# Shaping a minibinder against a zinc ribbon protein

The target is a ChsH2 rubredoxin-like zinc ribbon domain-containing protein from Nitrososphaerota, possibly a single domain of it. Its binding site consists mostly of β-strands, with neighbouring loops and a little helix.

Target sequence: MSFESELKKGRFAVGQCTKCNRVSWPPSESCNNCFGEMVQRPVKEPGTIIECSAIDGKAFAMAEFEGVIRILGSIPEKNLEPGHKVKITRCGFDQTPKFTFALI

Starting 78-residue minibinder: MKLSLKNFEIYLEKDQDGTIYVKVIDKKKKRTLFLIVSPKTVQVEPLEGKELKKIVEKLSKYLSPEQVEVLKKYIKNN

A model of the two together, with the target as the first chain:
């Protein structure tokens, strides 16, 4: 199950080690910490905004999920601040991963 | 880690899985940009390929061959 195909289906699945519970994305075939078996599961929400930016008036954020997974996404709300909680409203893949967030 | 360039200030942070988090301050256009470069993919705000090429040229010695290849493919297609 590739991360690209899951994103194209609108699913954001992360990898989690069955032995040490370490979470990563994109998912690896084996755990980078203990070499244990990796399984894929939906990301746990909410995420937290770490950084904010804007390009041509459109807002973007780097958000952190589960304390370790950082992704970039567009966000329709204004006046973003680090620390705000977000959920993923849409994900996809077109040459690169694509994410859209909403404030919670 | 900080790299200072004529038109850019670039901040890098690497995680335990080899993913590089990049913050770019573009002094000429007066904006901040983010990239996330992993061995399997790149996440980038909607930049033109020409802008990204300049950034990658400055980052190349801090990137693995796999990470450079990912970015080159993105630039070629954009």
């Amino acid at each position: 199950m590739s991360f690209e195909s899951e994103l194209k289906k609108g699913r954001f699945a992360v990898g989690q080690c069955t032995k040490c519970n370490r979470v990563s994305w994109p998912p690896s075939e084996s755990c980078n910490n203990c070499f244990g078996e990796m399984v894929q599961r939906p990301v746990k929400e909410p995420g937290t905004i770490i950084e904010c930016s804007a390009i041509d008036g459109k807002a973007f954020a780097m958000a952190e999920f589960e304390g370790v997974i950082r992704i970039l996404g567009s966000i329709p709300e204004k006046n973003l601040e680090p620390g705000h909680k977000v959920k993923i409203t849409r994900c996809g893949f077109d040459q690169t991963p694509k994410f859209t967030f909403a404030l919670i | 880690m900080k790299l200072s360039l004529k038109n850019f200030e670039i901040y890098l942070e690497k995680d335990q899985d080899g993913t590089i988090y990049v913050k770019v301050i573009d002094k000429k256009k007066k904006r901040t940009l983010f990239l996330i470069v992993s061995p399997k993919t790149v996440q980038v705000e909607p930049l033109e390929g020409k802008e990204l090429k300049k950034i990658v040229e400055k980052l190349s010695k801090y990137l693995s061959p796999e990470q450079v290849e990912v970015l080159k493919k993105y630039i070629k297609n954009n």

None of these binders has been made or assayed, so all structures and binding effects are predictions. Each step mutates the parent sequence, the best binder so far. Mutated positions always belong to the binder, and their contact partners to the target.

## 1. V44A

V44, on the binder's fifth strand, only grazes target L72. Predicted binding is essentially unchanged with alanine, and the parent sequence stays. A44 keeps the same faint contact, suggesting that valine's extra carbons add little.

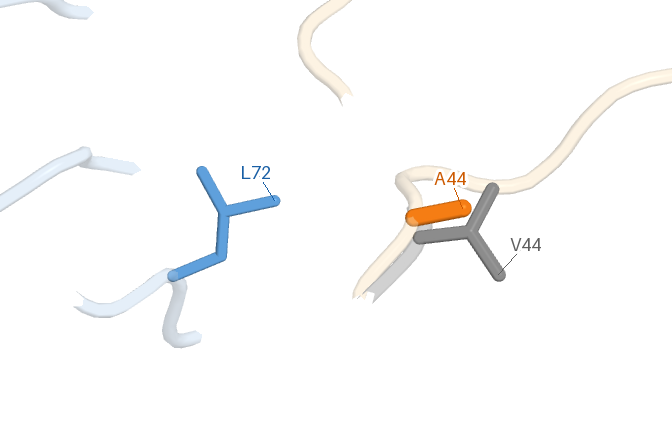
V44A beside target L72, with the old side chain gray, the new one orange and target residues blue. Each close-up shows one of several predicted models, with close polar atoms joined by dashes; only those that persist from model to model count as bonds in the text.

## 2. L35F + Q43V

L35, on the fourth strand, brushes target L72. Q43, on the fifth, packs against I71, L72 and P97 and hydrogen-bonds to the L72 backbone. The pair weakens predicted binding and is dropped.

F35 remains marginal. V43 touches target W25, L72 and P97 but cannot make the side-chain hydrogen bond. That loss is a plausible cause, though neither mutation is tried alone.

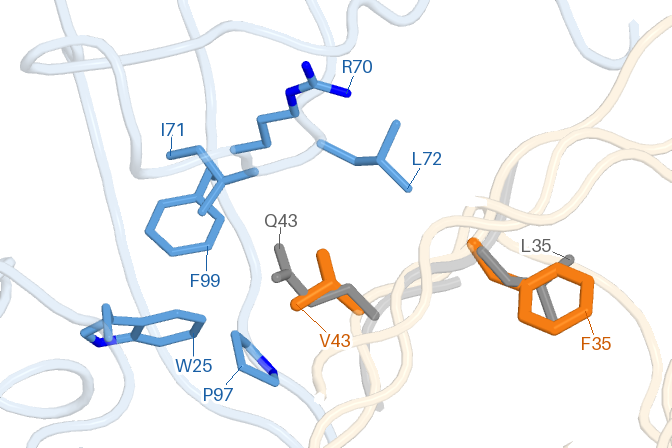
L35F + Q43V with target W25, I71, L72 and P97.

## 3. Q16W

The loop residue Q16 lies against target R22 and hydrogen-bonds to it. Tryptophan makes no real difference to predicted binding and is not kept. Its ring spreads over target R22, S24, N32 and N33, and binder T41 gains contact with W25 and P26. The added packing may merely offset the lost hydrogen bond.

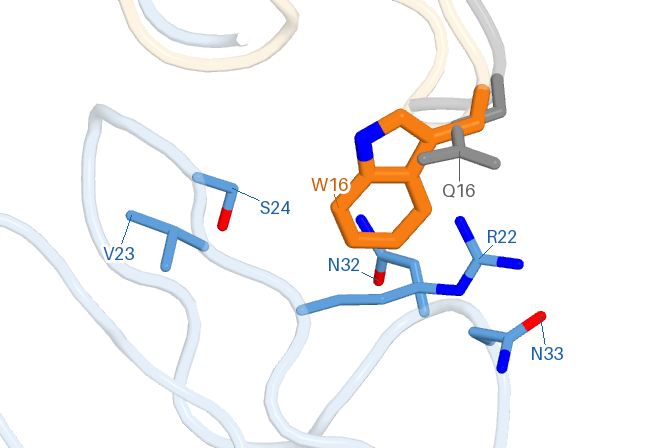
Q16W with target R22, S24, N32 and N33.

## 4. I36D

I36, on the fourth strand, nestles against target M62, R70, I71 and L72. Predicted binding is much weaker with aspartate, so isoleucine stays.

D36 retains only L72, and binder E45 loses its hydrogen bond to target S53. Although R70 is nearby, no salt bridge forms. The carboxylate probably pays for shedding water on a largely nonpolar patch and gets little back.

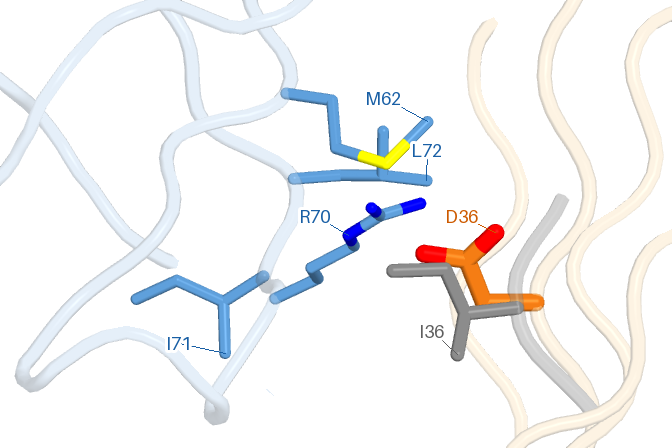
I36D with target M62, R70, I71 and L72.

## 5. F34L + E45M

F34, on the fourth strand, covers target E51, C52, S53, M62 and L72. E45, on the fifth, hydrogen-bonds to S53 and packs against I55 and F60. Predicted binding is stronger, and this variant becomes the parent sequence.

L34 keeps the partners of the larger ring. M45 gives up the hydrogen bond but lies along target S53, A54, I55 and F60. An uncharged, flexible chain plausibly suits I55 and F60 better than a carboxylate, although either mutation could be responsible.

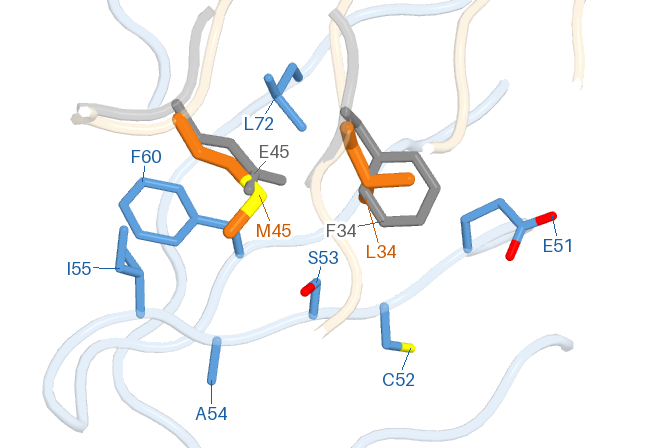
F34L + E45M with target E51, S53, I55, F60 and L72.

## 6. L47Y + N78H

L47, in a loop, skims target I55, while the terminal N78 hydrogen-bonds to Q95. Predicted binding holds level, and neither mutation is adopted. Y47 stays peripheral, H78 loses the hydrogen bond, and binder R31 settles against target I55. The terminal bond appears dispensable, perhaps because water competes for it.

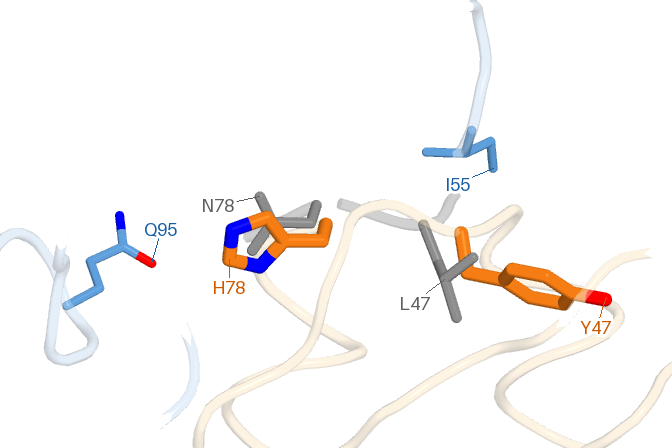
L47Y + N78H with target I55 and Q95.

## 7. V42Q

V42, on the fifth strand, makes slight contact with target T96 and P97. Glutamine leaves predicted binding far weaker and is discarded.

Q42 packs against T96, and the contacts do not explain the decline. Valine favors β-strands and may support the binder's own fold, holding its neighbours in place.

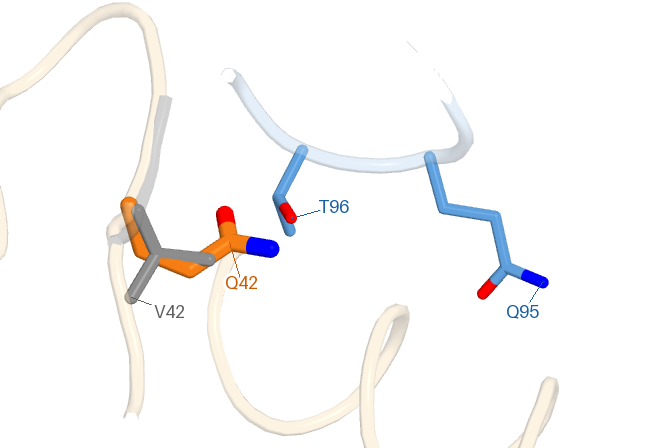
V42Q with target Q95 and T96.

## 8. I36L + Q43K

In the current parent sequence, I36 rests on target M62 and I71, while Q43 packs against I71, L72 and P97 and bonds to the L72 backbone. Predicted binding becomes much weaker, and the pair is set aside.

The variant has no reliable pose, so its contacts are unknown. Leucine branches differently from isoleucine, and lysine brings charge to a nonpolar surface. Either might disturb the fit.

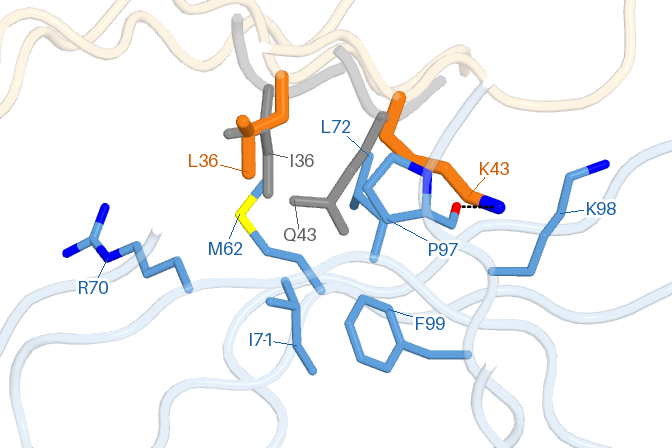
I36L + Q43K with target M62, I71, L72 and P97.

## 9. K23Y + L35Y + M45L

K23, on the third strand, forms a salt bridge with target E51. L35 grazes M62, and M45 lies along S53, A54, I55 and F60. Together the mutations give far weaker predicted binding, and the parent sequence stands.

The binder cannot be placed with confidence. Tyrosine cannot replace lysine's charge pairing, but added bulk at 35 or branching at 45 could also contribute.

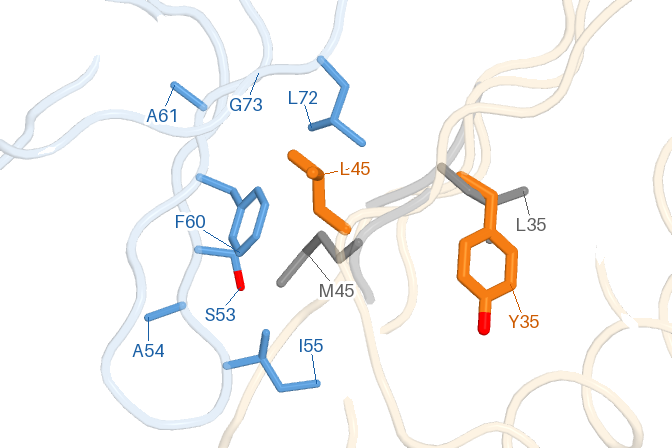
L35Y and M45L overlaid on the parent's pose, with target S53, I55, F60 and L72.

## 10. R31S + K40E + V42A

R31, on the fourth strand, brushes target I55, and V42 brushes T96 and P97. The loop residue K40 packs against F3 and hydrogen-bonds to the P27 backbone. Predicted binding is weaker, so none is retained.

S31 has no lasting contact, A42 remains marginal, and binder N78 loses its bond to target Q95. E40 touches F3 and P26, but a carboxylate cannot donate a hydrogen bond to a backbone carbonyl. That loss, or the removal of V42, may account for the result.

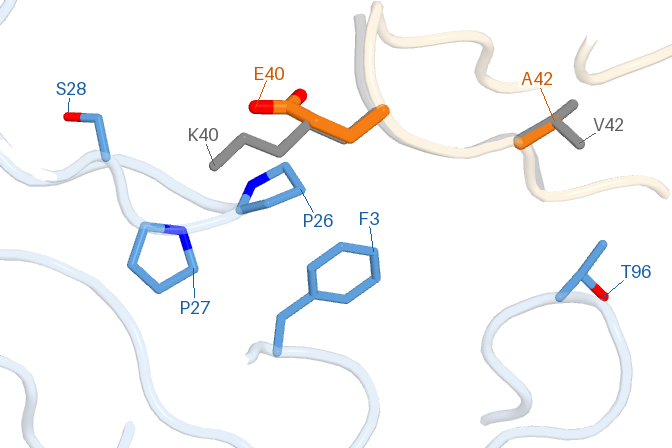
K40E and V42A with target F3, P26, P27 and T96.

## 11. E13Y + I36M

E13, on the second strand, makes a salt bridge with target R70, and I36 rests on M62 and I71. Predicted binding is about the same, and the parent sequence is kept.

Y13 packs against R70, while M36 only lightly meets W25, M62 and R70. Binder Q43 gains contact with target F99 and a bond to the P97 backbone, and binder M45 reaches L72. These adjustments may compensate for the lost salt bridge and looser packing.

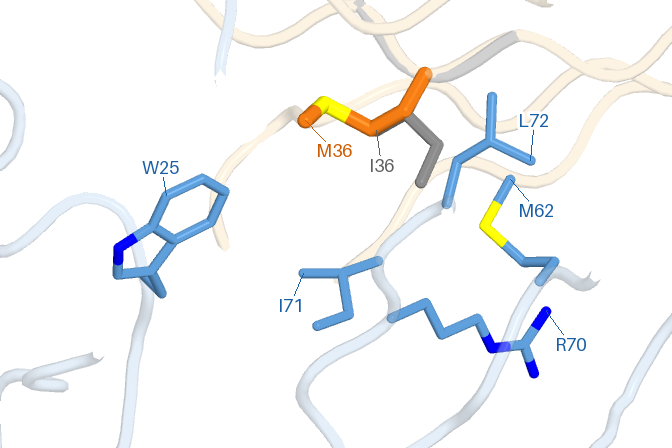
I36M with target W25, M62, R70, I71 and L72.

## 12. K23N + Q43M + M45Q

K23 pairs with target E51, Q43 bonds to the L72 backbone, and M45 covers the stretch from S53 to I55 along with F60. Much weaker binding is predicted, and the variant is abandoned.

No trustworthy pose emerges. The mutations remove a charge, a hydrogen-bonding amide and a nonpolar side chain at once, so their effects cannot be separated.

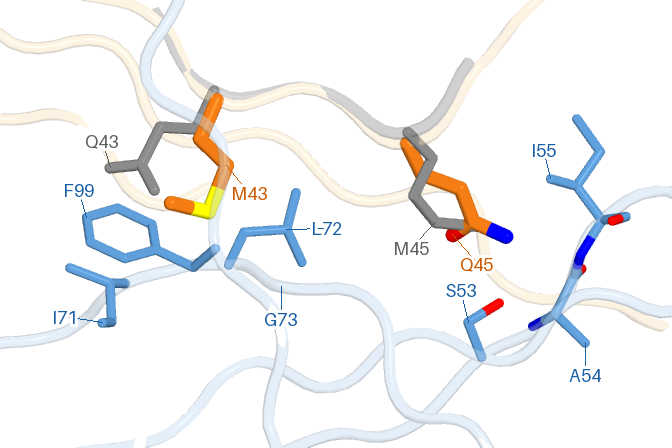
Q43M and M45Q overlaid on the parent's pose, with target S53, I55, L72 and F99.

## 13. Y21S

Y21, on the third strand, leans against target R70. Serine makes predicted binding stronger and enters the parent sequence.

S21 contacts target M62 instead. Since this mutation comes alone, the gain belongs to it. The ring may have crowded R70 and M62, with the smaller side chain allowing a closer fit.

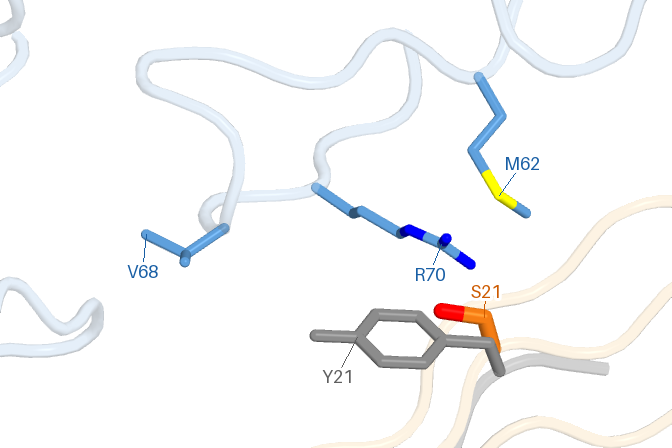
Y21S with target M62, V68 and R70.

## 14. D17N + R31Q + S38T

The loop residue D17 now forms a salt bridge with target R22. R31 skims I55, and S38, in another loop, skims P26. No appreciable change in predicted binding follows, and the set is not adopted.

N17 hydrogen-bonds to target N32 and the V23 backbone and packs against S24. Q31 meets I55, and T38 meets W25 and P26. Binder L34 shifts from target C52 and S53 toward F60 and A61. Gains and losses apparently balance.

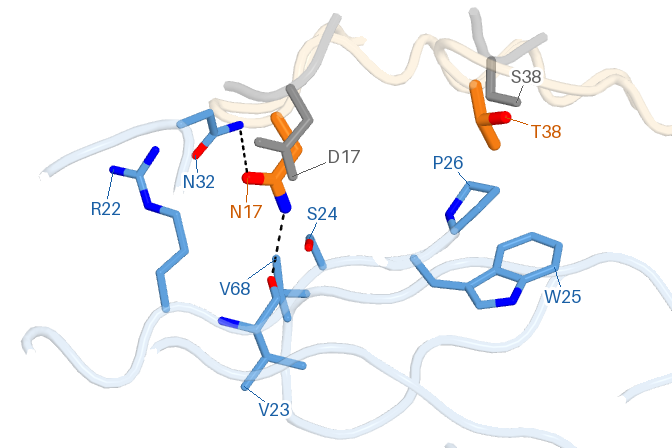
D17N and S38T with target R22, V23, S24, W25, P26 and N32.

## 15. E13L + I36K

E13 pairs with target R70, and I36 packs against M62, R70, I71 and L72. Predicted binding turns far weaker, leaving the parent sequence in place.

L13 touches R70 without a salt bridge. K36 reaches W25 and R70, bonding to the latter's backbone, but leaves M62, I71 and L72. Binder D17 also loses its salt bridge to target R22. Step 11 tolerates the loss of E13, so the charge at 36 is the likelier cause, echoing step 4.

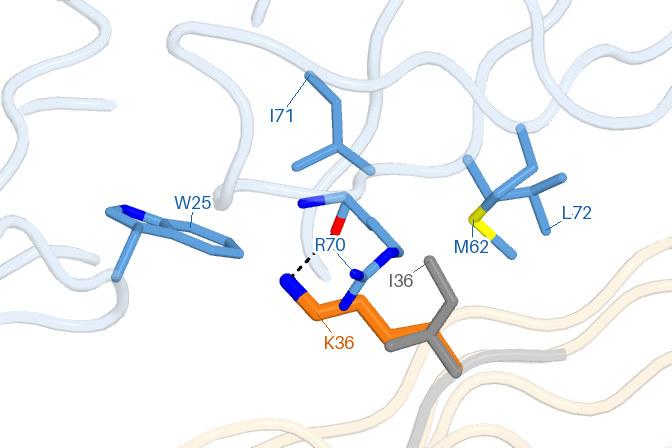
I36K with target W25, M62, R70, I71 and L72.

## 16. T32H + V42K + N78Y

Binder T32, on the fourth strand, packs against target S53 and makes a backbone hydrogen bond with it. V42 grazes T96 and P97, and N78 bonds to Q95. The combination greatly weakens predicted binding and is dropped.

Its pose is too uncertain to interpret. Step 7 casts suspicion on another long polar residue at 42, though histidine might also disturb the contact with target S53.

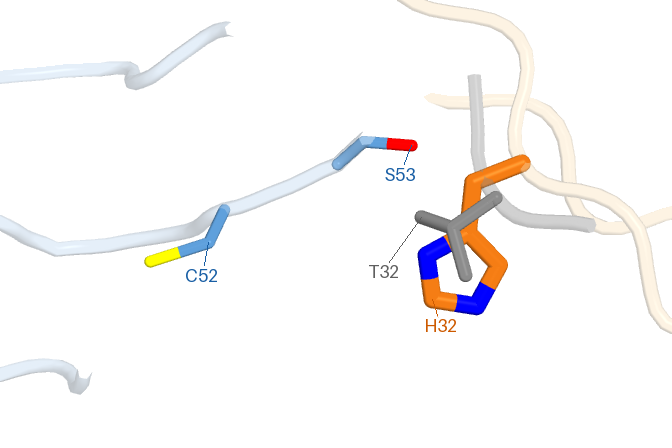
T32H overlaid on the parent's pose, with target C52 and S53.

## 17. D17N + L35A + P46G

D17 pairs with target R22, L35 brushes M62 and L72, and the loop residue P46 packs against I55 and F60. Stronger binding is predicted, and all three mutations are carried forward.

N17 repeats its contacts with target V23, S24 and N32. A35 stays marginal, G46 only grazes I55, and binder Q16 gains contact with target V68. Because D17N also appears in the neutral step 14, the smaller residues at 35 and 46 may help by letting the binder settle, but no variant isolates them.

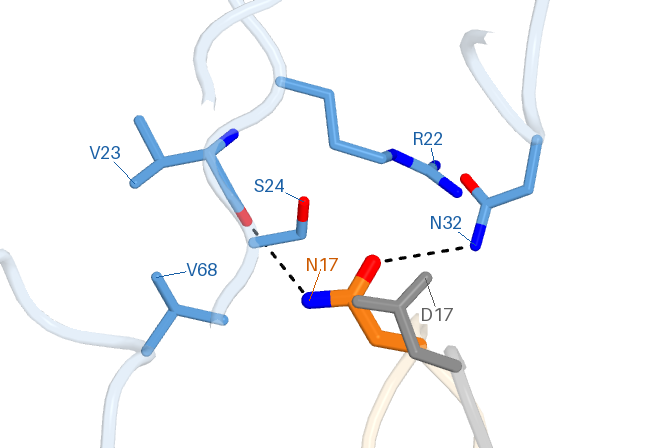
D17N with target R22, V23, S24 and N32.

## The resulting binder

The best design carries D17N + Y21S + F34L + L35A + E45M + P46G. Its predicted binding is much stronger than that of the starting binder, and its interface is modelled with confidence.

Final sequence: MKLSLKNFEIYLEKDQNGTISVKVIDKKKKRTLLAIVSPKTVQVMGLEGKELKKIVEKLSKYLSPEQVEVLKKYIKNN

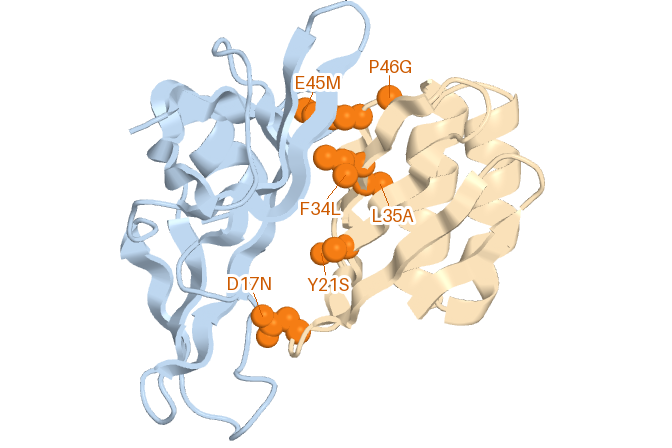
The final complex, with the target pale blue, the binder pale orange and side chains that differ from the start as orange spheres.

## What this target wants

The predictions favor a nonpolar centre, with binder L34, I36 and M45 covering target F60, M62, I71 and L72. Isoleucine suits position 36, methionine is tolerated alongside E13Y, and either charge is best avoided. Glutamine at 43 combines packing with hydrogen bonds to the target backbone at L72 and P97, and every variant replacing it has weaker predicted binding, though always with other mutations present.

Around this centre, the predictions favor keeping binder K23 opposite target E51, K40 near the P27 backbone and T32 against S53, again on evidence from combined mutations. Binder N17 supplies hydrogen bonds to target V23 and N32, while the salt bridge from binder E13 to target R70 seems replaceable.

A small serine is preferred to tyrosine at binder position 21, and small residues are accepted at 35 and 46. Extra bulk at 16 or 47 brings no predicted gain. Valine is favored at 42 despite its slight contact with the target, and long polar side chains there are best avoided.